# Side-chain swaps in a minibinder against a Parachlamydiales topology modulation protein

The site on this Parachlamydiales topology modulation protein, possibly a single domain of it, posed two chemical problems. A strand edge offered backbone groups needing hydrogen-bond partners, while the flanking helices and loops mixed nonpolar side chains with charged ones. An 80-residue minibinder had to accommodate both. All structures were computed rather than measured, and the effect of every swap was inferred from those predictions.

Target sequence: MKKIPPKKIAVIGLPGSGKSTFASNLGRILEIPVHHLDRHMFEPDGKKKDKREFIEIQQAILSEEAWIVEGCSFSTFEMRFAKAEVLIYTETT

Starting binder: QLSREEKRKRFKREISEYVKEGLNDPLEFKTKKHKIRIFFKKEYLFALKNSSKGELTEEDIDDFLDRVTEFLKEVIEKLQ

Modelled complex:
């Protein structure tokens, strides 16, 4: 018998802290979509996306019923923290 | 490597400022390579308790937290 786990999860940590791998494994186990913020920060040619466009993409993600978002963008952290049910902080030892 | 260590300290300080006001004490898990802390927002836990007053008991909330702990153990095992 299954209880409903948290559906809105923010994963944070510095680059190299394992947050991407942890978020991917968590999403697979929970069957929740995973979003990696750095993939939304850049255009396919490697140039930084407009900050307003990045914010709009993140807002669209955070409006869904279930999401895992991993990233270390502090400029938009408040957006994730305001809607997250669980925050997961990863560190390398 | 003062700049790497300074970045780490700044990151922790900034996160700590946001965390103190809204979260309970974390659940901690360690692997060989990682330390993982899991925070439940106080507002989320409070909303669960309040929304459940007619349908969910404190026992149901405790059972929910136990199940969250179990799925996180699975995730942590895969990081080892």

Each variant was built on, and compared with, the best design so far, called the baseline. Residues belong to the binder unless identified as the target's.

## Variant 1

Together, p.Glu14Ile, p.Ile15Trp, p.Tyr44Arg and p.Val75Met were predicted to weaken binding and were dropped. Ile15 had packed against target Ile12 and Phe77, and Val75 against the helix bearing target Phe22. Larger side chains may have crowded these surfaces, but no reliable complex emerged to show it.

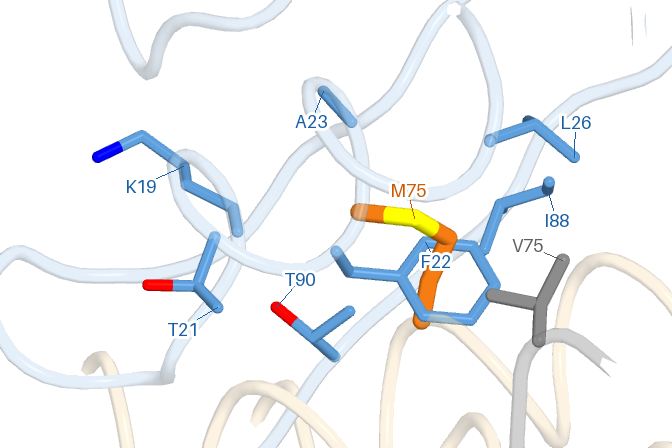
The p.Val75Met swap laid onto the baseline pose near target Phe22 and Leu26, with the old side chain gray, the new one orange and target residues blue. These views use one predicted model apiece and draw its polar contacts as dashes; the text goes by what most predictions agree on, which may be fewer bonds.

## Variant 2

The pair p.Gln1His and p.Tyr18Arg was predicted to be beneficial and became the baseline. Position 1 made no steady contact either way. In the first helix, Tyr18 had packed on target Phe77 and Glu78; arginine kept Phe77, reached Phe81 and formed a salt bridge with Glu78. A long cation plausibly suited this aromatic and acidic patch.

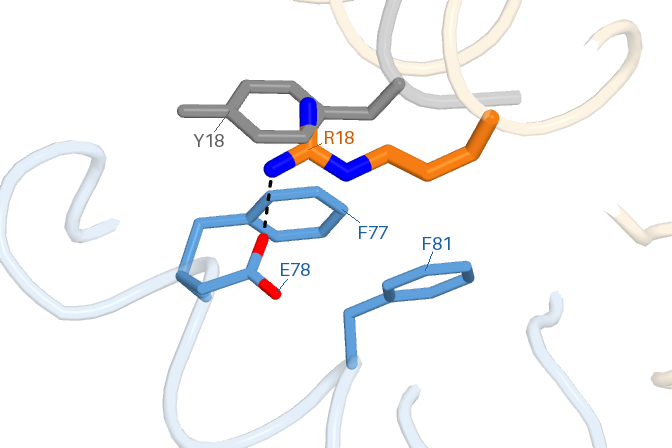
The p.Tyr18Arg swap beside target Phe77, Glu78 and Phe81.

## Variant 3

Combining p.Leu2Ile, p.Arg4Asn, p.Lys7Arg and p.Tyr44Trp was predicted to impair binding, so the baseline stood. Arg4 and Tyr44 had hydrogen-bonded to the backbone of target Pro15 and Ile4, respectively. Asparagine may have been too short or tryptophan too bulky, although the docking was too uncertain to tell.

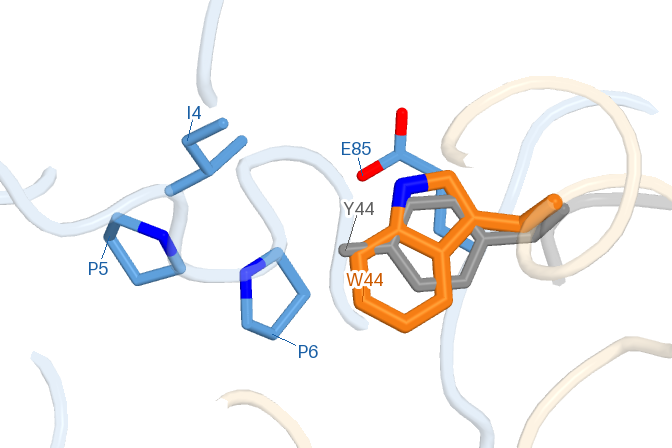
The p.Tyr44Trp swap near target Ile4, Pro6 and Glu85.

## Variant 4

With p.Arg4Lys and p.Arg67Ile, the predicted effect was deleterious, and neither was kept. No dependable pose resulted. Arg67 had only grazed target Lys3, whereas Arg4 had engaged target Leu14 and Pro15, suggesting that lysine's charge might not replace arginine's hydrogen-bonding geometry.

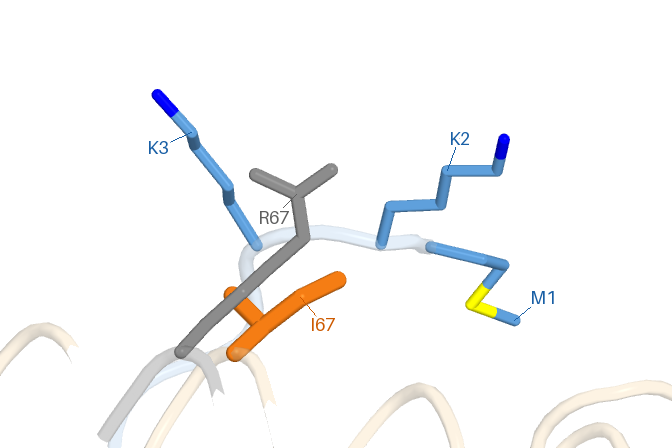
The p.Arg67Ile swap near target Lys2 and Lys3.

## Variant 5

The swaps p.Arg8Asp, p.Ile15Thr, p.Tyr44Asp and p.Arg67Trp were predicted to destabilize the complex and were discarded. The binder could not be placed reliably. Possible costs included weaker packing from position 15 onto target Ile12 and Tyr89, and an aspartate at 44 facing target Glu85.

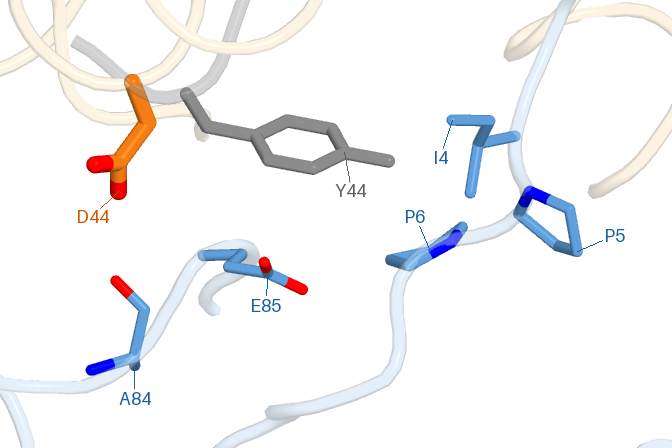
The p.Tyr44Asp swap near target Pro6 and Glu85.

## Variant 6

Introducing p.Leu23Phe and p.Phe64Ala was predicted to improve binding, and both were carried forward. Loop position 23 moved its packing from target Phe81 to Leu87, while alanine gave up Phe64's contacts with target Pro5 and Pro6. Elsewhere, Phe11 gained target Phe77 and His34 gained target Thr92, so the benefit may have come from reseating the binder.

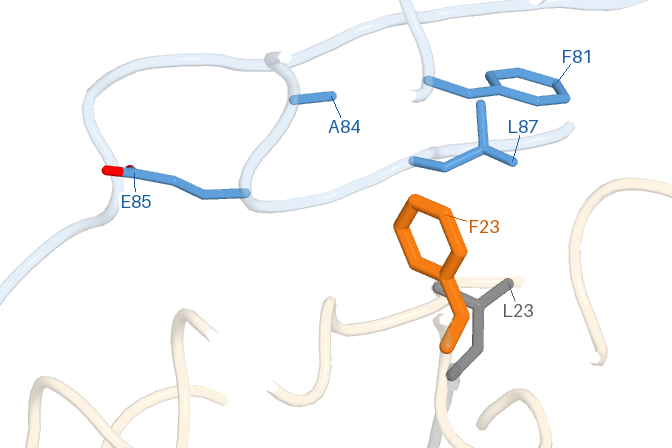
The p.Leu23Phe swap near target Phe81 and Leu87.

## Variant 7

The swaps p.Ile36Val and p.Leu79Ile were predicted to be neutral and were not retained. Both positions still packed on target Phe22, and position 79 exchanged target Ile29 for Leu26. This nonpolar surface apparently accepted similar aliphatic shapes.

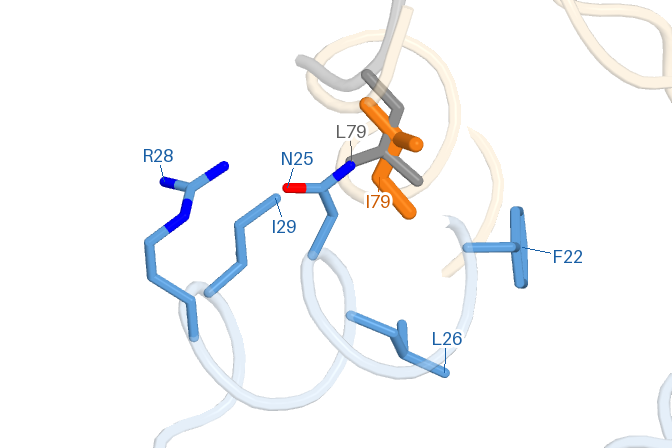
The p.Leu79Ile swap against target Phe22, Asn25, Leu26 and Ile29.

## Variant 8

The set p.Lys33Val, p.Arg37Leu, p.Leu48Met and p.Phe71Leu was predicted to be severely damaging and was rejected. Arg37 had formed a salt bridge with target Glu91, while Leu48 and Phe71 had packed near the target's N-terminus. Without a credible pose, the loss could not be traced to any one swap.

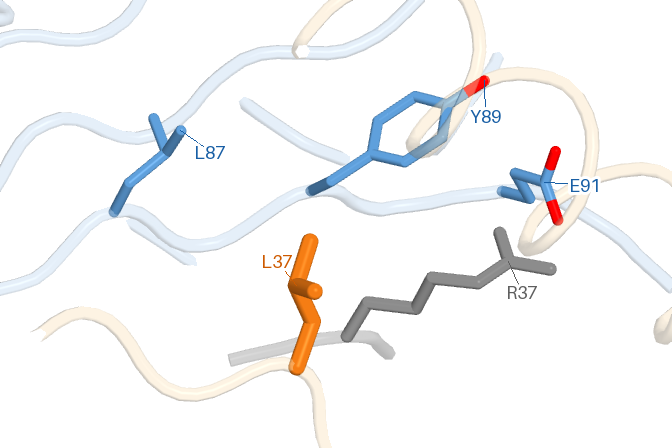
The p.Arg37Leu swap laid onto the baseline pose near target Tyr89 and Glu91.

## Variant 9

For p.Lys12Trp, p.Phe39Arg, p.Lys41Met and p.Leu48Ala, the prediction was much weaker binding, and none was kept. Docking was unresolved. Methionine could not reproduce Lys41's side-chain hydrogen bonds to the backbone of target Phe81 and Ala82, and arginine probably suited target Leu87 less than Phe39 had. Lys12's salt bridge with target Glu91 was also forfeited.

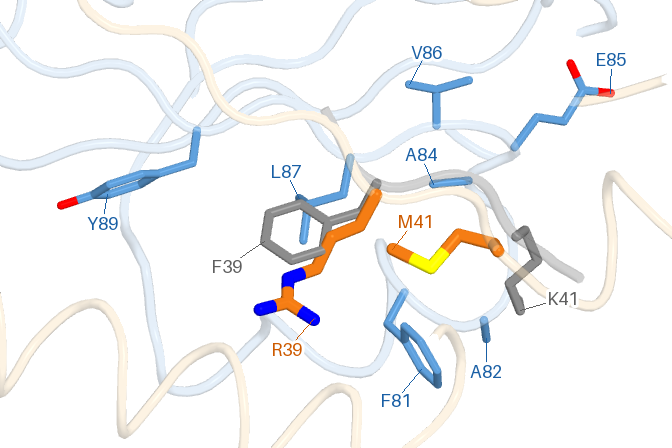
The p.Lys41Met and p.Phe39Arg swaps near target Phe81, Ala82, Glu85 and Leu87.

## Variant 10

Pairing p.Lys33Arg with p.Ile38Lys was predicted to destabilize the complex greatly, leaving the baseline unchanged. Lys33 had bonded to target Thr93 through its backbone, whereas Ile38 had packed on target Ile88. A charge in that nonpolar contact was the likelier cause, though no trustworthy pose confirmed it.

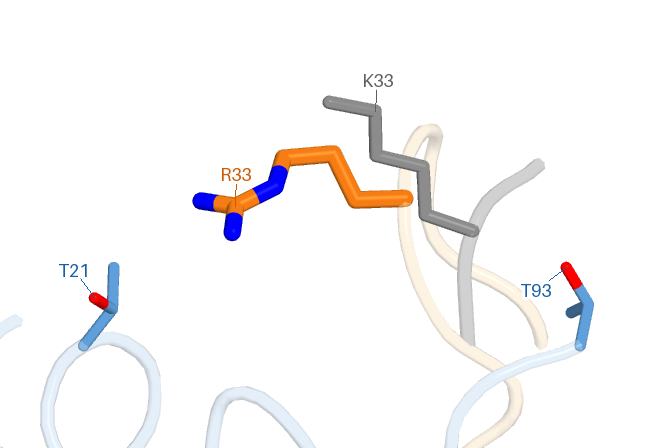
The p.Lys33Arg swap near target Thr21 and Thr93.

## Variant 11

The swaps p.Ile15Phe and p.Lys33Ser were predicted to be tolerated, without gain, and were set aside. Phenylalanine extended position 15's packing from target Ile12 to Phe81, Leu87 and Tyr89, yet the broader contact brought no net advantage. Serine preserved the backbone bond to target Thr93.

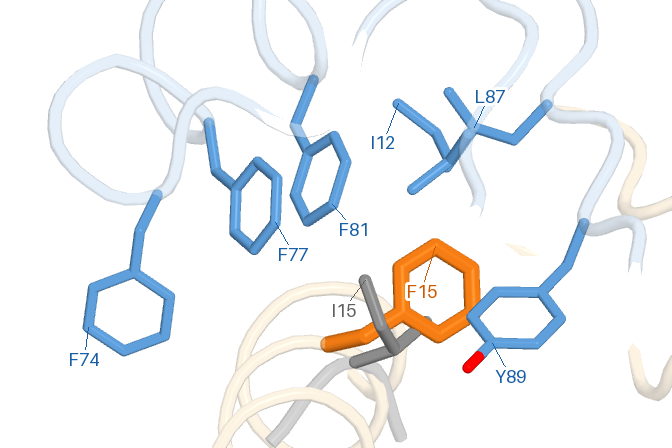
The p.Ile15Phe swap among target Ile12, Phe81, Leu87 and Tyr89.

## Variant 12

Alone, p.Lys35Glu was predicted to impair binding sharply and was rejected. Lys35 had paired its backbone with target Glu91. The charge reversal left no convincing pose, possibly because two carboxylates repelled each other in this baseline.

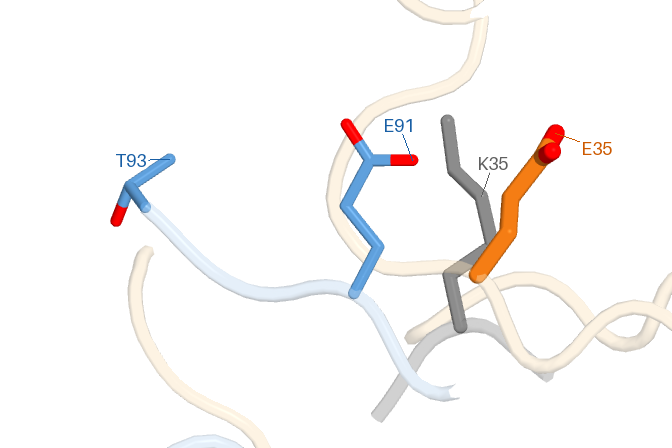
The p.Lys35Glu swap near target Glu91 and Thr93.

## Variant 13

Binding was predicted to change little with p.Phe11Tyr, p.Arg18Lys, p.Lys33Phe and p.Phe71Leu, so the baseline remained. Tyr11 added hydrogen bonds to the backbone of target Gly13 and Cys72, Lys18 formed a salt bridge with target Glu78, and Phe33 kept the backbone bond. Leu71 lost target Lys3 and Leu30, perhaps offsetting those gains.

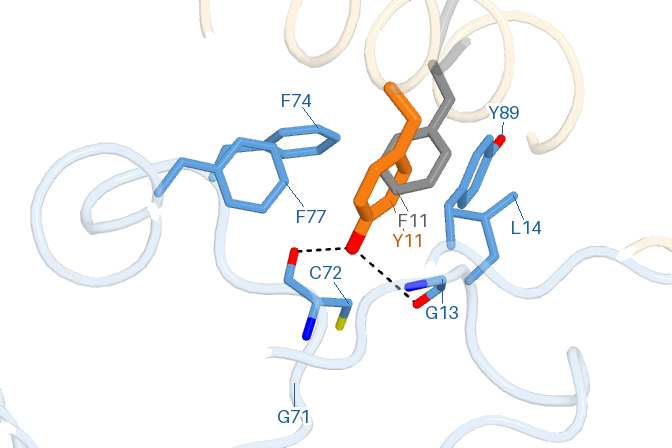
The p.Phe11Tyr swap near target Gly13, Cys72 and Phe74.

## Variant 14

Jointly, p.His34Tyr, p.Lys35Glu, p.Asp63Glu and p.Leu79Ile were predicted to be advantageous and formed the next baseline. His34 had touched only target Thr92; tyrosine also reached Gly18 and Phe22. Ile79 again traded target Ile29 for Leu26, and position 63 stayed out of contact.

Glu35, so damaging alone, kept its backbone bond despite lying near target Glu91, while Arg37 lost its salt bridge there. The added aromatic packing may have compensated, although Tyr34 was not tested separately.

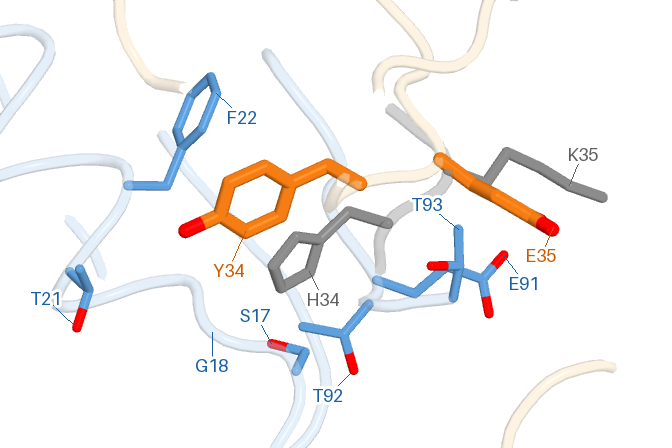
The p.His34Tyr and p.Lys35Glu swaps near target Gly18, Phe22, Glu91 and Thr92.

## Variant 15

The combination p.Arg37Phe, p.Tyr44His, p.Ala47Val and p.Arg67Thr was predicted to be strongly deleterious and was dropped. Positions 47 and 67 had lacked steady contacts, so suspicion fell on Arg37's packing with target Tyr89 and Tyr44's with target Pro6, Glu85 and Val86. The variant's pose was too uncertain to decide.

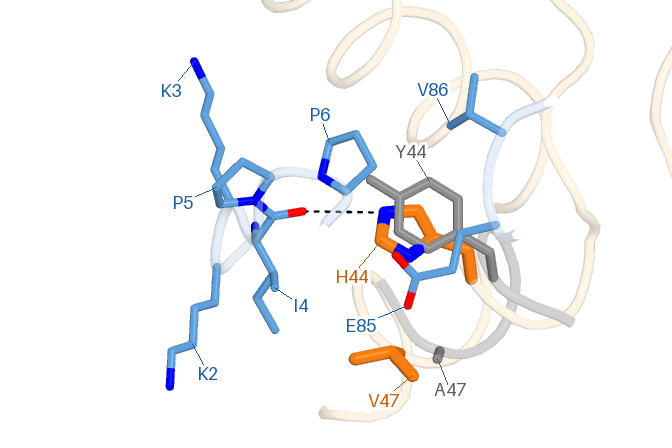
The p.Tyr44His and p.Ala47Val swaps near target Pro6, Glu85 and Val86.

## Variant 16

By itself, p.Arg37Leu was predicted to strengthen binding and was adopted. Leucine retained the backbone bond and packing with target Tyr89, while Arg4 replaced Lys12 as the salt-bridge partner of target Glu91. With Arg37's own bridge already gone, a compact nonpolar residue probably suited the ring better. The contrast with variant 8 could reflect either the accompanying swaps or the different baseline.

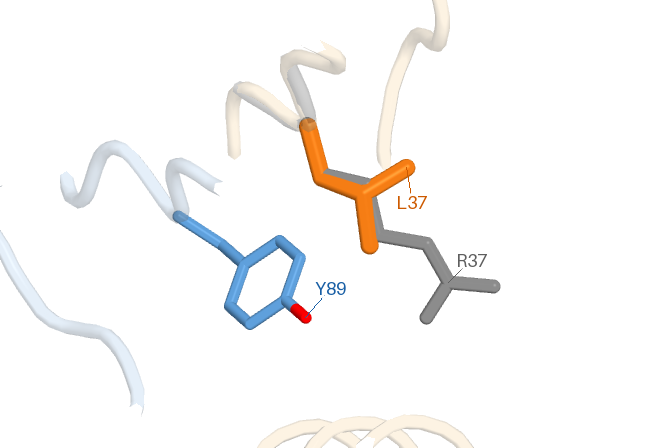
The p.Arg37Leu swap against target Tyr89.

## Variant 17

The predicted effect of p.Gly22Val with p.Tyr44Phe was neutral, and neither was kept. Position 22 stayed clear of the target. Phe44 lost the hydrogen bond to target Ile4 and contact with Val86 but still packed on Pro6 and Glu85, suggesting that the ring mattered more than the hydroxyl.

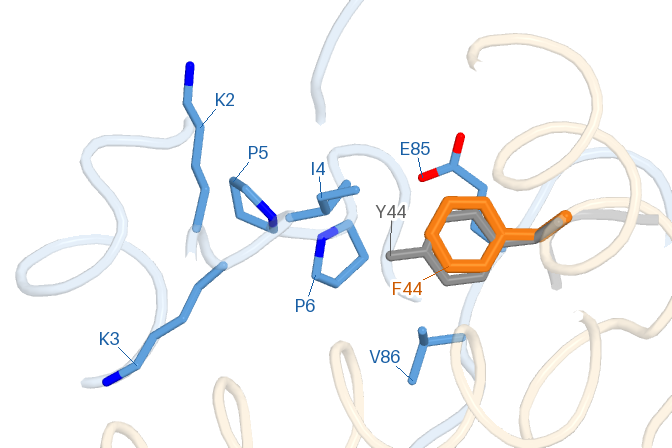
The p.Tyr44Phe swap near target Ile4, Pro6 and Glu85.

## Variant 18

The swaps p.Phe40Val and p.Ser52Asn were predicted to stabilize the complex and entered the baseline. Phe40 had packed on target Val86, which valine merely brushed, and position 52 made no steady contact. Phe71 shifted from target Ile4 to Pro6, but the contacts did not explain the gain.

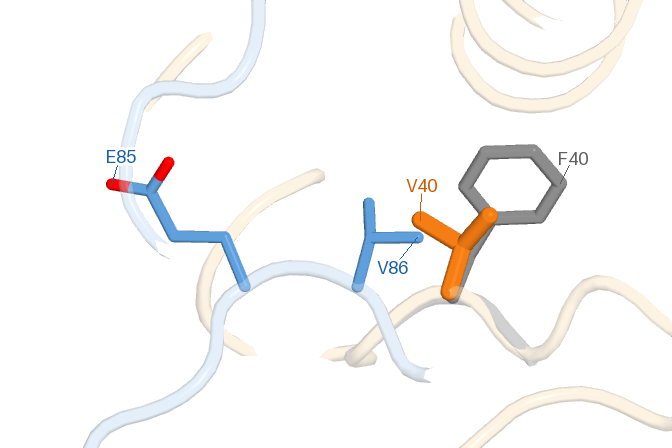
The p.Phe40Val swap near target Glu85 and Val86.

## Variant 19

Together, p.Tyr44Phe and p.Phe46Lys were predicted to leave binding about the same and were not adopted. Phe44 again kept target Pro6 and Glu85 while losing the hydrogen bond, and position 46 remained outside the interface.

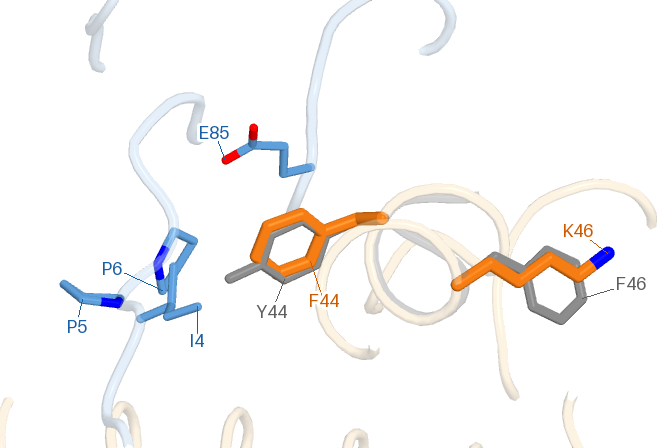
The p.Tyr44Phe and p.Phe46Lys swaps, with target Ile4, Pro6 and Glu85.

## Final design and target preferences

Variant 18 was the best design, carrying the swaps of variants 2, 6, 14, 16 and 18. Its interface was confidently modelled, and it was predicted to bind far better than the start.

Final binder: HLSREEKRKRFKREISERVKEGFNDPLEFKTKKYEILIFVKKEYLFALKNSNKGELTEEDIDEALDRVTEFLKEVIEKIQ

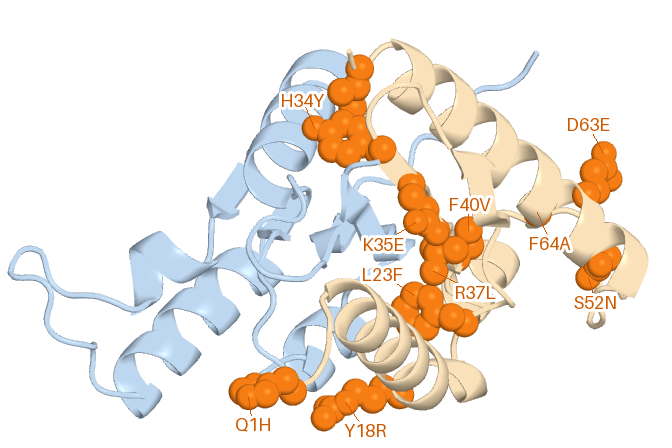
The final complex, with the target pale blue, the binder pale orange and side chains differing from the start as orange spheres.

The predictions favored a binder strand whose positions 33, 35, 37, 39 and 41 paired with the backbone of target Thr93, Glu91, Tyr89, Leu87 and Glu85. Along it, the favored design carried aromatics at 34 and 39, aliphatic residues at 36 to 38, and a hydrogen-bonding lysine at 41. Position 33 accepted varied side chains.

On the first helix, they favored arginine at 4 near target Pro15 and Glu91, an aromatic at 11, a hydrophobe at 15 and a long cation at 18 facing target Glu78. On the other flank, tyrosine or phenylalanine at 44 suited target Pro6, and nonpolar residues at 71, 75 and 79 covered the helix running from target Phe22 to Leu30.

The predictions argued against charges at 38 or 39 and against replacing Arg4 or Lys41, although those swaps were tested only in combinations. Glutamate at 35, beside target Glu91, was best avoided without accompanying changes such as those of variant 14.